A lone tryptophan sits in a loop of our target, a helix-turn-helix protein from Rhizobium sp. BK376, and one loop of an antibody Fv reaches toward it. Everything that follows, structures and outcomes alike, comes from computational prediction of the interface rather than from measurement.

Here is the target: MPPPPLLRAARAILGLTQIQLGEKSGVAHTTVRRLEQSVADVKPETAYKLVLAFSELGIEFARPAAGVGWRLSLRTDKR

And here is the starting binder: VH: EVQLVESGGGLVKPGGSLKLSCAASGFNIYIQPMSWVRQSPEKRLEWVAEVIVVLNLKYYPDTLTGRFTISRDNAKNTLYLEMTSLRSEDTAMYYCASFGTTKEYWGQGTLVTVSA VL: DIVMTQSPSSLAVSVGEKVTMSCRSSQSLLKEFFGIDSLAWFQQKPGQSPKMLIYWASSRASGVPDRFTGSGSGTDFTLTISSVQAEDLAVYYCKQSKSLTTFGGGTKLEIK

This is the structural model for those sequences.
């Protein structure tokens, strides 16, 4: 699960409200709010839906590896 | 229920222009990736335009760049494809589509015929 | 771009026979974050728009009969119809969504 600051940054980049992100992801907007505030007691399926919604909208997360923390990248006009 | 309804196809002479519309209902195109896909008479499927609406990122194949423009009217929940300098090889059924990872939606298509 | 190659281009079988068709990609379709292959199979019956059968290489879309099975990973994928029915007359396409969407050339299934 990407950390809360990265989730907030991703949503801000898209210019979406928590309600709009909830609509896209199928995750209740109150759960979106909790995950952005560090309240993280959610089912793995719920977390997966949220990250998948970001991926469909052009935001990709990468897990920590090889001394590098969580990363966020934007899909650009390059393929 | 999600529905995508294309319109605006027809017969046009080479060098002509058409603007296709796709009226969406049952979801908000602002939060969806939206695409146009065409199918040739030989049944080959080809992506021709995509917009990631929230980022206003628009993509086209190199061969179509400058001739085709994808756009939208969020208030009308409608996607557009403007086609100019049409050629006979642009003859196809044009589908409006939204490609999610677990769900996808296709319209019924609108036929564009480019013939002298 | 990721090139999708389907084989065979066409085949004909009798009702009740097993059908297998192949889709190969020029690059791995694995989205490592999700642990899934971004490969879908589509059916297009005559006069209809395409309909998704399989997503994530092996997950059956809602309402798709059990006789349709997707398998494979990485760059090699297979669609299997365990017992072909008359209504399965269609062209079948694979599509990748790891990057800019691209389609295979299709496999035309005919019923003898």
């Amino acid at each position: 699960m990407p950390p809360p600051p990265l989730l907030r940054a991703a949503r801000a980049i898209l210019g979406l409200t928590q309600i709009q992100l909830g609509e896209k992801s199928g995750v209740a907007h109150t759960t979106v709010r909790r995950l952005e505030q560090s309240v993280a007691d959610v089912k793995p399926e719920t977390a997966y839906k949220l990250v998948l919604a970001f991926s469909e909208l052009g935001i990709e997360f990468a897990r920590p590896a090889a001394g590098v923390g969580w990363r966020l990248s934007l899909r650009t006009d390059k393929r | 229920e999600v529905q995508l309804v294309e319109s605006g196809g027809g017969l046009v002479k080479p060098g002509g222009s058409l603007k296709l519309s796709c009226a969406a209902s049952g979801f908000n195109i602002y939060i969806q990736p939206m695409s146009w896909v065409r199918q040739s008479p030989e049944k080959r499927l080809e992506w021709v335009a995509e917009v990631i609406v929230v980022l206003n990122l628009k993509y086209y194949p190199d061969t179509l760049t400058g001739r085709f423009t994808i756009s939208r009217d969020n208030a009308k929940n409608t996607l557009y494809l403007e086609m100019t300098s049409l050629r006979s090889e642009d003859t196809a059924m044009y589908y409006c589509a939204s490609f999610g990872t677990t769900k996808e939606y296709w319209g019924q298509g609108t036929l564009v015929t480019v013939s002298a | 771009d990721i090139v999708m190659t389907q084989s065979p281009s066409s085949l004909a079988v009798s009702v009740g026979e097993k059908v297998t068709m192949s889709c190969r990609s020029s690059q791995s379709l694995l989205k490592e974050f999700f642990g899934i292959d971004s490969l879908a199979w589509f059916q297009q019956k005559p006069g209809q728009s395409p309909k998704m059968l399989i997503y994530w290489a092996s997950s059956r879309a809602s309402g798709v009969p059990d006789r349709f099975t997707g398998s494979g990973s990485g760059t090699d994928f297979t669609l299997t119809i365990s017992s072909v029915q008359a209504e399965d007359l269609a062209v079948y396409y694979c599509k990748q969504s790891k990057s800019l969407t691209t389609f295979g050339g299709g496999t035309k299934l005919e019923i003898k």

Binder residues carry the label VH or VL and are numbered sequentially along each chain; unlabelled residues belong to the target.

That tryptophan is W70, and together with V51, F61 and R63 it surrounds VL F33. Next door, VL F34 lies along a target helix, which VH T101 meets at L52 and E56. CDR-H1 reaches K24, while CDR-H2 covers L14, L57 and the target's tail. Each step modifies the running best, initially this design.

## Step 1: VH 55 and VL 33

Per the model, VH L55R/VL F33Y probably boosts affinity for the target. The arginine, in CDR-H2, still leans on L14, as its long aliphatic stem allows. The tyrosine, in CDR-L1, keeps the phenylalanine's contacts with V51, F61, R63 and W70, and its backbone hydrogen bond to R63. These unchanged contacts don't explain the gain. We carry both substitutions forward.

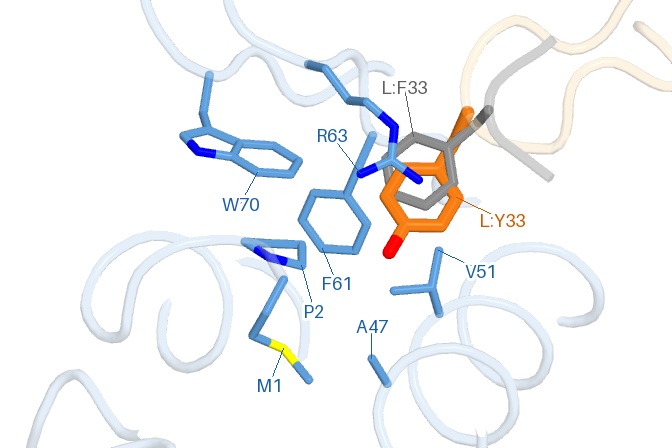
VL F33Y among V51, F61, R63 and W70, with the old side chain gray, the new one orange and target residues blue. Only one of the repeated predictions is pictured each time, with dashes for its possible hydrogen bonds; the text goes by what most predictions agree on, which may be fewer bonds.

## Step 2: VH 33 and VL 34

After VH P33E/VL F34N, the binder is predicted to bind more loosely. VH 33 only grazes the target either way. VL F34, however, covers Y48, V51, L52 and S55, and asparagine retains just Y48. A small polar amide is plausibly a poor cover for this largely hydrophobic helix face, though losing the proline may also matter. We keep neither.

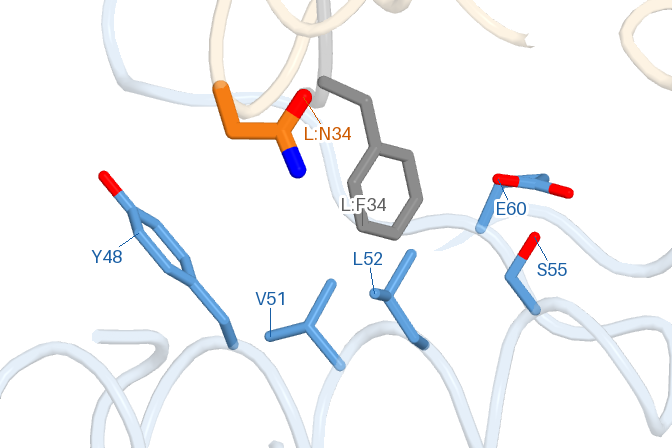
VL F34N beside Y48, V51, L52 and S55.

## Step 3: VH 101

With VH T101L, the binder is expected to bind more tightly. In CDR-H3, threonine touches L52 and hydrogen-bonds to E56 through both side chain and backbone. Leucine gives up the side-chain bond, keeps the backbone one, and rests against both L52 and E56. Nonpolar contact appears to be worth more here than the hydroxyl. This becomes the running best.

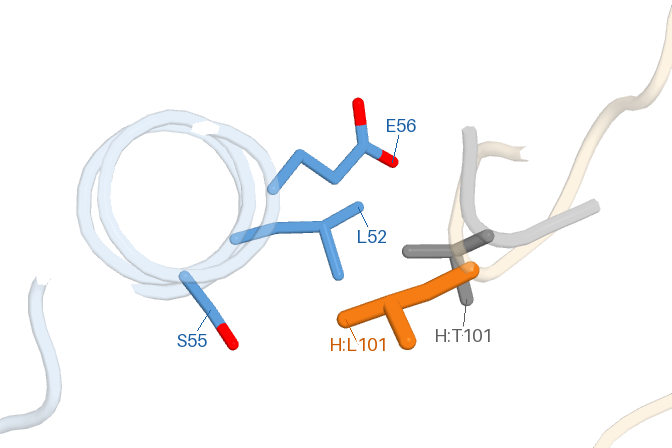
VH T101L next to L52, S55 and E56.

## Step 4: VH 102

Our calculations indicate that VH T102I is roughly neutral toward complex formation. Threonine skims L52 and E56, whereas isoleucine settles against L52, and VH Y59 gains a hydrogen bond to R75. Evidently, added contact need not bring added benefit. We stay with threonine.

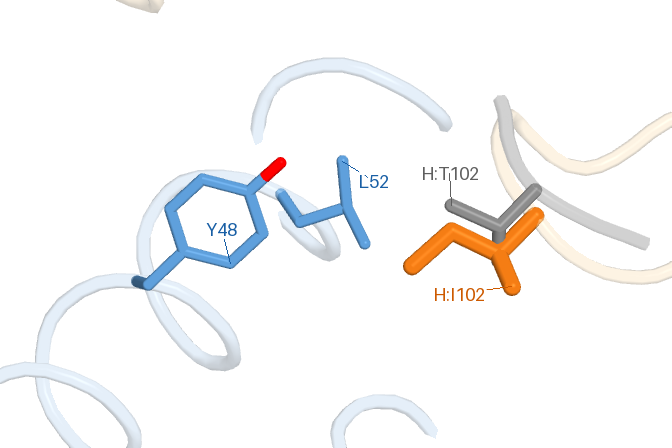
VH T102I near Y48 and L52.

## Step 5: VH 30 and VH 32

Swapped into the running best, VH Y30L/Q32V is predicted to impair binding severely. In CDR-H1, the tyrosine's faint contact with L16 and Q20 disappears, and valine cannot replace the glutamine's hydrogen bond to K24. Farther away, VH Y59 loses its hold on R75 and T76. Leaving a lysine without its polar partner may account for part of the damage. We discard both.

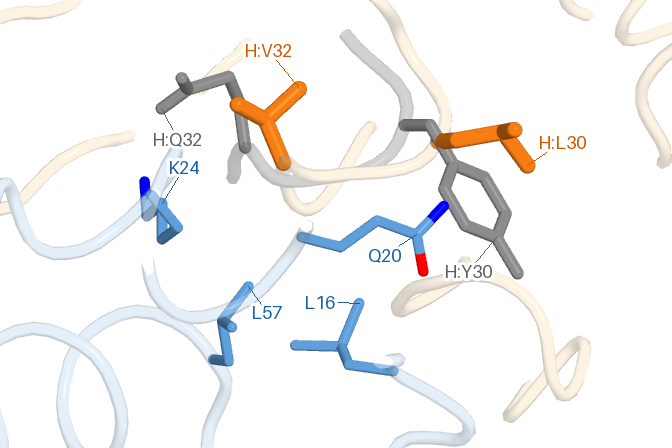
VH Y30L/Q32V with L16, Q20, K24 and L57.

## Step 6: VH 31 and VL 56

Of the running best and the VH I31M/VL W56Y variant, the better predicted binder is the running best, by far. Isoleucine lies against E23 and K24; methionine meets Q20 instead. In CDR-L2, the tryptophan rests on Y48, but the smaller tyrosine merely brushes L52. The whole pose shifts, and VH V54 leaves L14 and L16, so blame is hard to assign. Neither substitution stays.

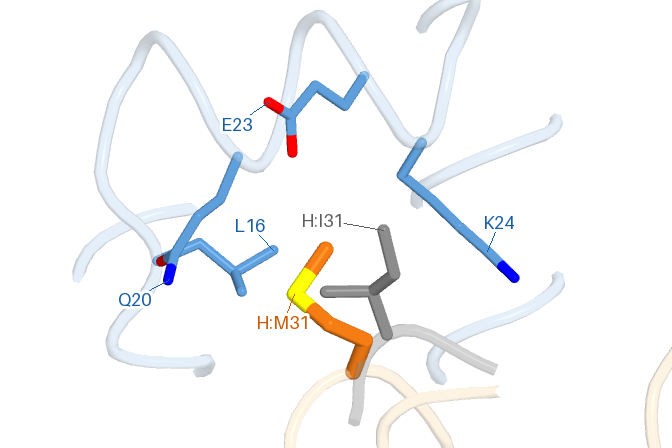
VH I31M near L16, Q20, E23 and K24.

## Step 7: VH 31 and VL 34

Per the model, VH I31V/VL F34Y probably lowers affinity sharply. Valine, like methionine, trades E23 and K24 for Q20. The tyrosine keeps Y48, V51 and L52 and adds a backbone hydrogen bond to Y48, but loses S55. Its neighbor VL Y33 also loses F61 and the bond to R63, suggesting that the extra hydroxyl may unsettle the loop. We drop the pair.

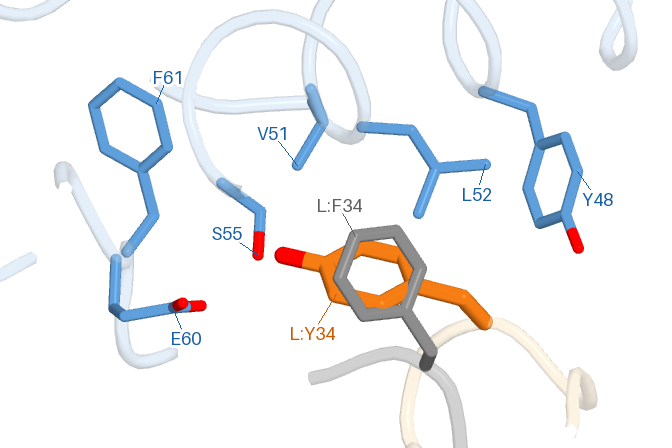
VL F34Y with Y48, V51, L52, S55 and F61.

## Step 8: VH 100 and VL 33

After VH G100K/VL Y33W, the modelled binding is looser. Lysine might seem a natural partner for E56, yet it only grazes it, as glycine does. Tryptophan holds V51, R63 and W70 but loses F61, perhaps because the larger ring fits less well. The salt bridge from VH E50 to R75 also goes. The running best stands.

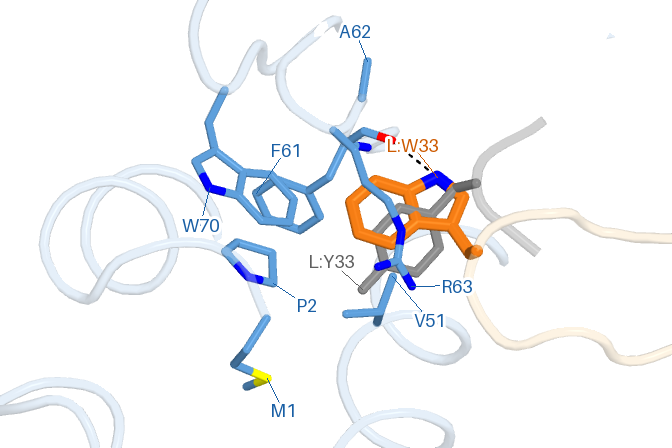
VL Y33W among V51, F61, R63 and W70.

## Step 9: VH 52 and VL 34

With VH I52L/VL F34S, the binder is expected to bind far less tightly. No reliable bound arrangement emerges, so we have no new contacts to read. The isoleucine had rested on L57, and the phenylalanine on the helix from Y48 to S55. Reshaping one hydrophobic contact while stripping away another is a plausible cause. Both are set aside.

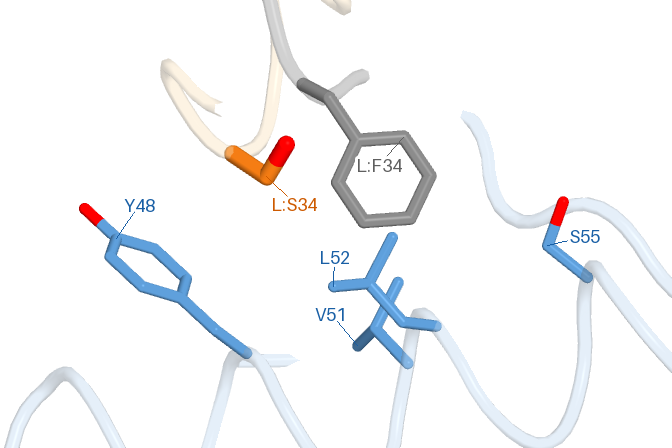
VL F34S with Y48, V51, L52 and S55.

## Step 10: VH 31 and VH 101

Our calculations indicate that VH I31L/L101F favors complex formation. Leucine at VH 31 keeps E23 and K24, reaches L16, and gains a backbone hydrogen bond to K24. Phenylalanine at VH 101 preserves the contacts with L52 and E56 and extends to S55. Both broaden their footprint, so either could be responsible. The pair joins the running best.

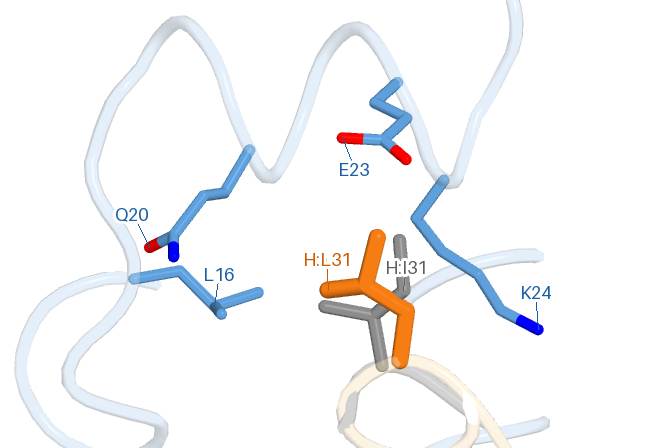
VH I31L beside L16, Q20, E23 and K24.

## Step 11: VH 59

Swapped into the running best, VH Y59S is predicted to impair binding. This CDR-H2 tyrosine lies along R75, T76 and D77 and hydrogen-bonds to the T76 backbone. Serine hardly reaches T76. It still offers a hydroxyl, but apparently lacks the length and surface to hold the target's tail. Tyrosine stays.

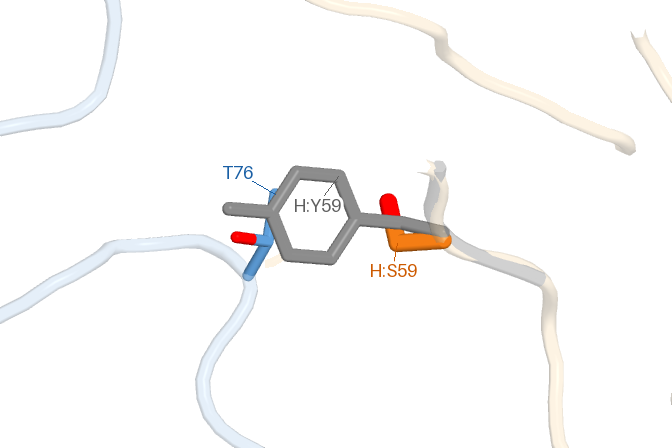
VH Y59S near T76, with the old binder laid onto the new pose.

## Step 12: VH 30 and VH 59

Between the running best and the VH Y30R/Y59E variant, the prediction strongly prefers the running best. The variant cannot be placed on the target with any certainty. VH Y30 had only skimmed Q20, but glutamate at VH 59 removes the ring along the tail and could bring negative charge near D77. That explanation remains a guess. We keep both tyrosines.

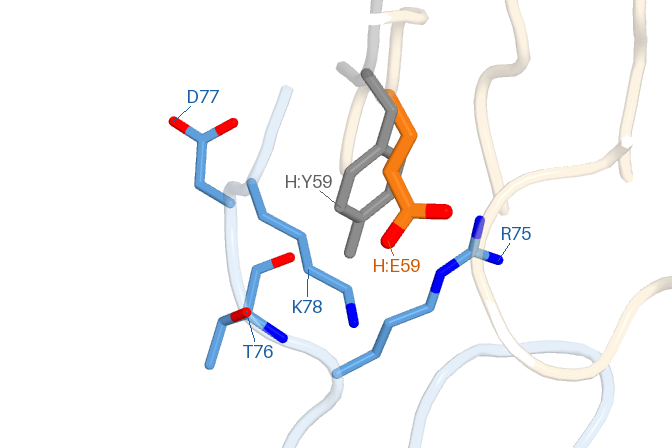
VH Y59E near R75, T76, D77 and K78, with the variant laid onto the earlier design's pose.

## Step 13: VH 31 and VL 99

Per the model, VH L31W/VL S99Y probably lowers affinity. Tryptophan meets Q20 and K24 but gives up L16, E23 and the backbone bond. In CDR-L3, tyrosine touches and hydrogen-bonds to R79, where serine had no lasting contact. The pose shifts, though, breaking the bonds from VH Q32 to K24 and from VH F101 to E56. The new contacts seemingly fail to repay those losses, and we keep neither substitution.

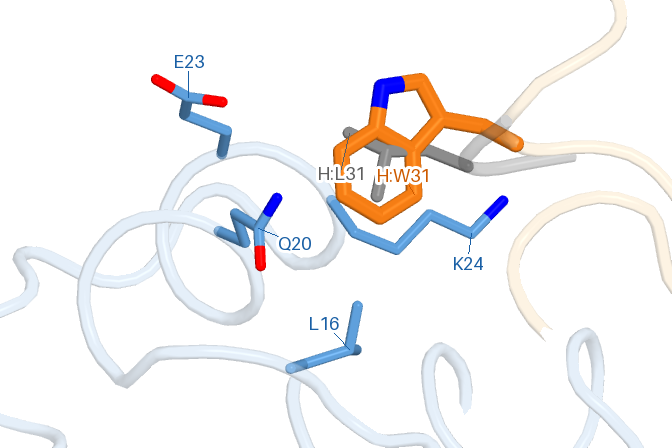
VH L31W with L16, Q20, E23 and K24.

## Step 14: VH 59 and VL 56

After VH Y59F/VL W56D, the binder is predicted to bind more loosely. Phenylalanine stays against T76 and D77 but loses R75 and, lacking a hydroxyl, the bond to T76. VL W56 hydrogen-bonds to Y48 in the running best, whereas the short aspartate finds no stable partner. Either loss could matter. The running best is unchanged.

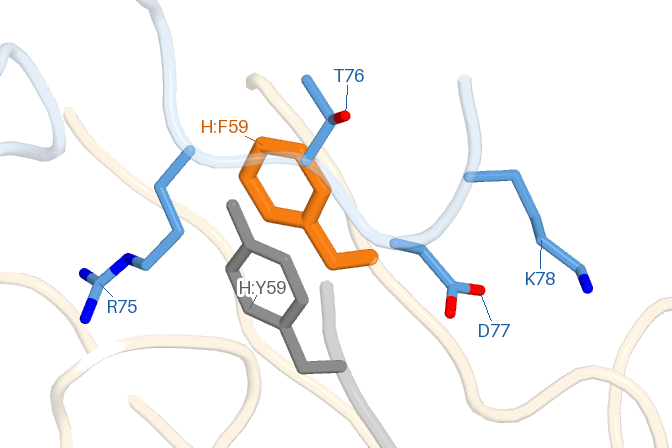
VH Y59F alongside R75, T76 and D77.

## Step 15: VH 31 and VL 33

With VH L31F/VL Y33F, the binder is expected to bind less tightly. At VH 31, phenylalanine keeps L16 and the backbone bond to K24, but swaps its side-chain contact with E23 and K24 for Q20. The reversion at VL 33 preserves its contacts and adds A62. This points tentatively to VH 31, although the missing hydroxyl may count too. We take neither forward.

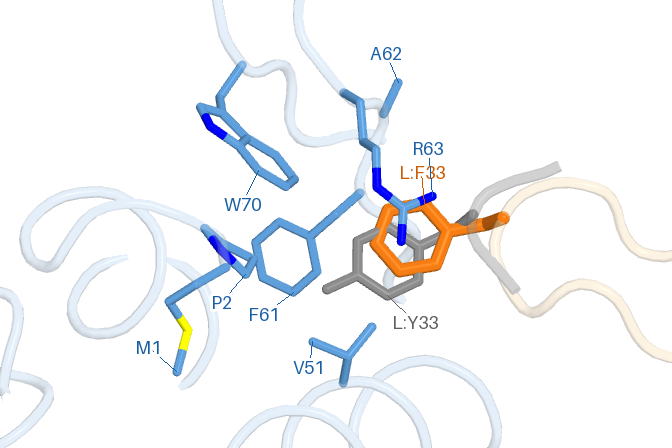
VL Y33F among V51, F61, A62, R63 and W70.

## Step 16: VH 30

Our calculations indicate that VH Y30I disfavors complex formation. Tyrosine only brushes Q20, and isoleucine makes no consistent contact, which hardly explains the outcome. Elsewhere, however, VH V54 loses L14 and L16, and VH Y59 loses R75. The tyrosine may therefore help position the surrounding loops. We retain it.

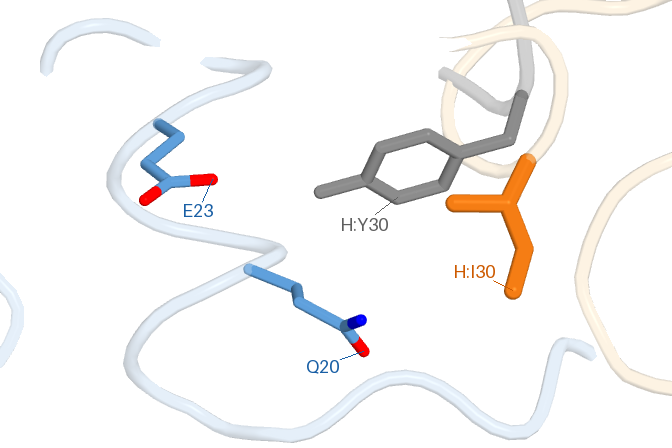
VH Y30I near Q20 and E23.

## Step 17: VH 99 and VH 101

Swapped into the running best, VH F99L/F101L is predicted to boost binding. Neither residue at VH 99 engages the target steadily. Returning to leucine at VH 101 gives up S55 while keeping L52, E56 and the backbone bond. The contacts don't explain this gain, which might reflect how CDR-H3 is supported from within. We carry both forward.

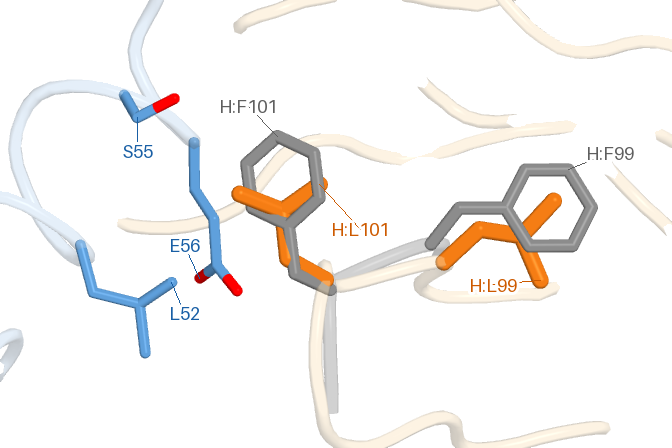
VH F99L/F101L with L52, S55 and E56.

## What this target wants

That brings us to the best design overall, carrying VH I31L/L55R/F99L/T101L and VL F33Y. It is predicted to bind far better than the start, with a confidently modelled interface.

Here is its sequence: VH: EVQLVESGGGLVKPGGSLKLSCAASGFNIYLQPMSWVRQSPEKRLEWVAEVIVVRNLKYYPDTLTGRFTISRDNAKNTLYLEMTSLRSEDTAMYYCASLGLTKEYWGQGTLVTVSA VL: DIVMTQSPSSLAVSVGEKVTMSCRSSQSLLKEYFGIDSLAWFQQKPGQSPKMLIYWASSRASGVPDRFTGSGSGTDFTLTISSVQAEDLAVYYCKQSKSLTTFGGGTKLEIK

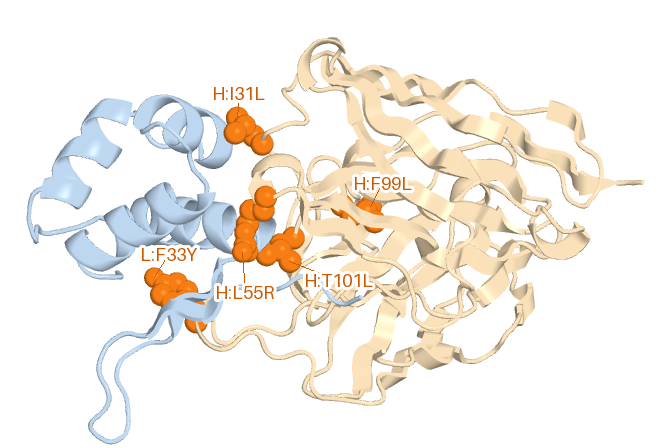
The final complex, with the target pale blue, the binder pale orange and side chains that differ from the start as orange spheres.

The predictions favor hydrophobic cover for the helix bearing Y48, V51 and L52: phenylalanine at VL 34, and leucine at VH 101 with its backbone bonded to E56. Beside W70 and F61, they favor a single aromatic ring at VL 33, here tyrosine. Around K24, they favor leucine at VH 31 and a hydrogen-bonding glutamine at VH 32. The tail is best served by tyrosine at VH 59, with VH E50 pairing with R75. VH I52, V54 and R55 cover L57, L16 and L14, while VL W56 meets Y48.

They argue against small polar residues at VL 34 or VH 59, bulky aromatics at VH 31, and replacing VH Y30, however little it touches. Most of these preferences come from paired substitutions; the firmest, each tested alone, are leucine over threonine at VH 101, tyrosine over serine at VH 59, and tyrosine over isoleucine at VH 30.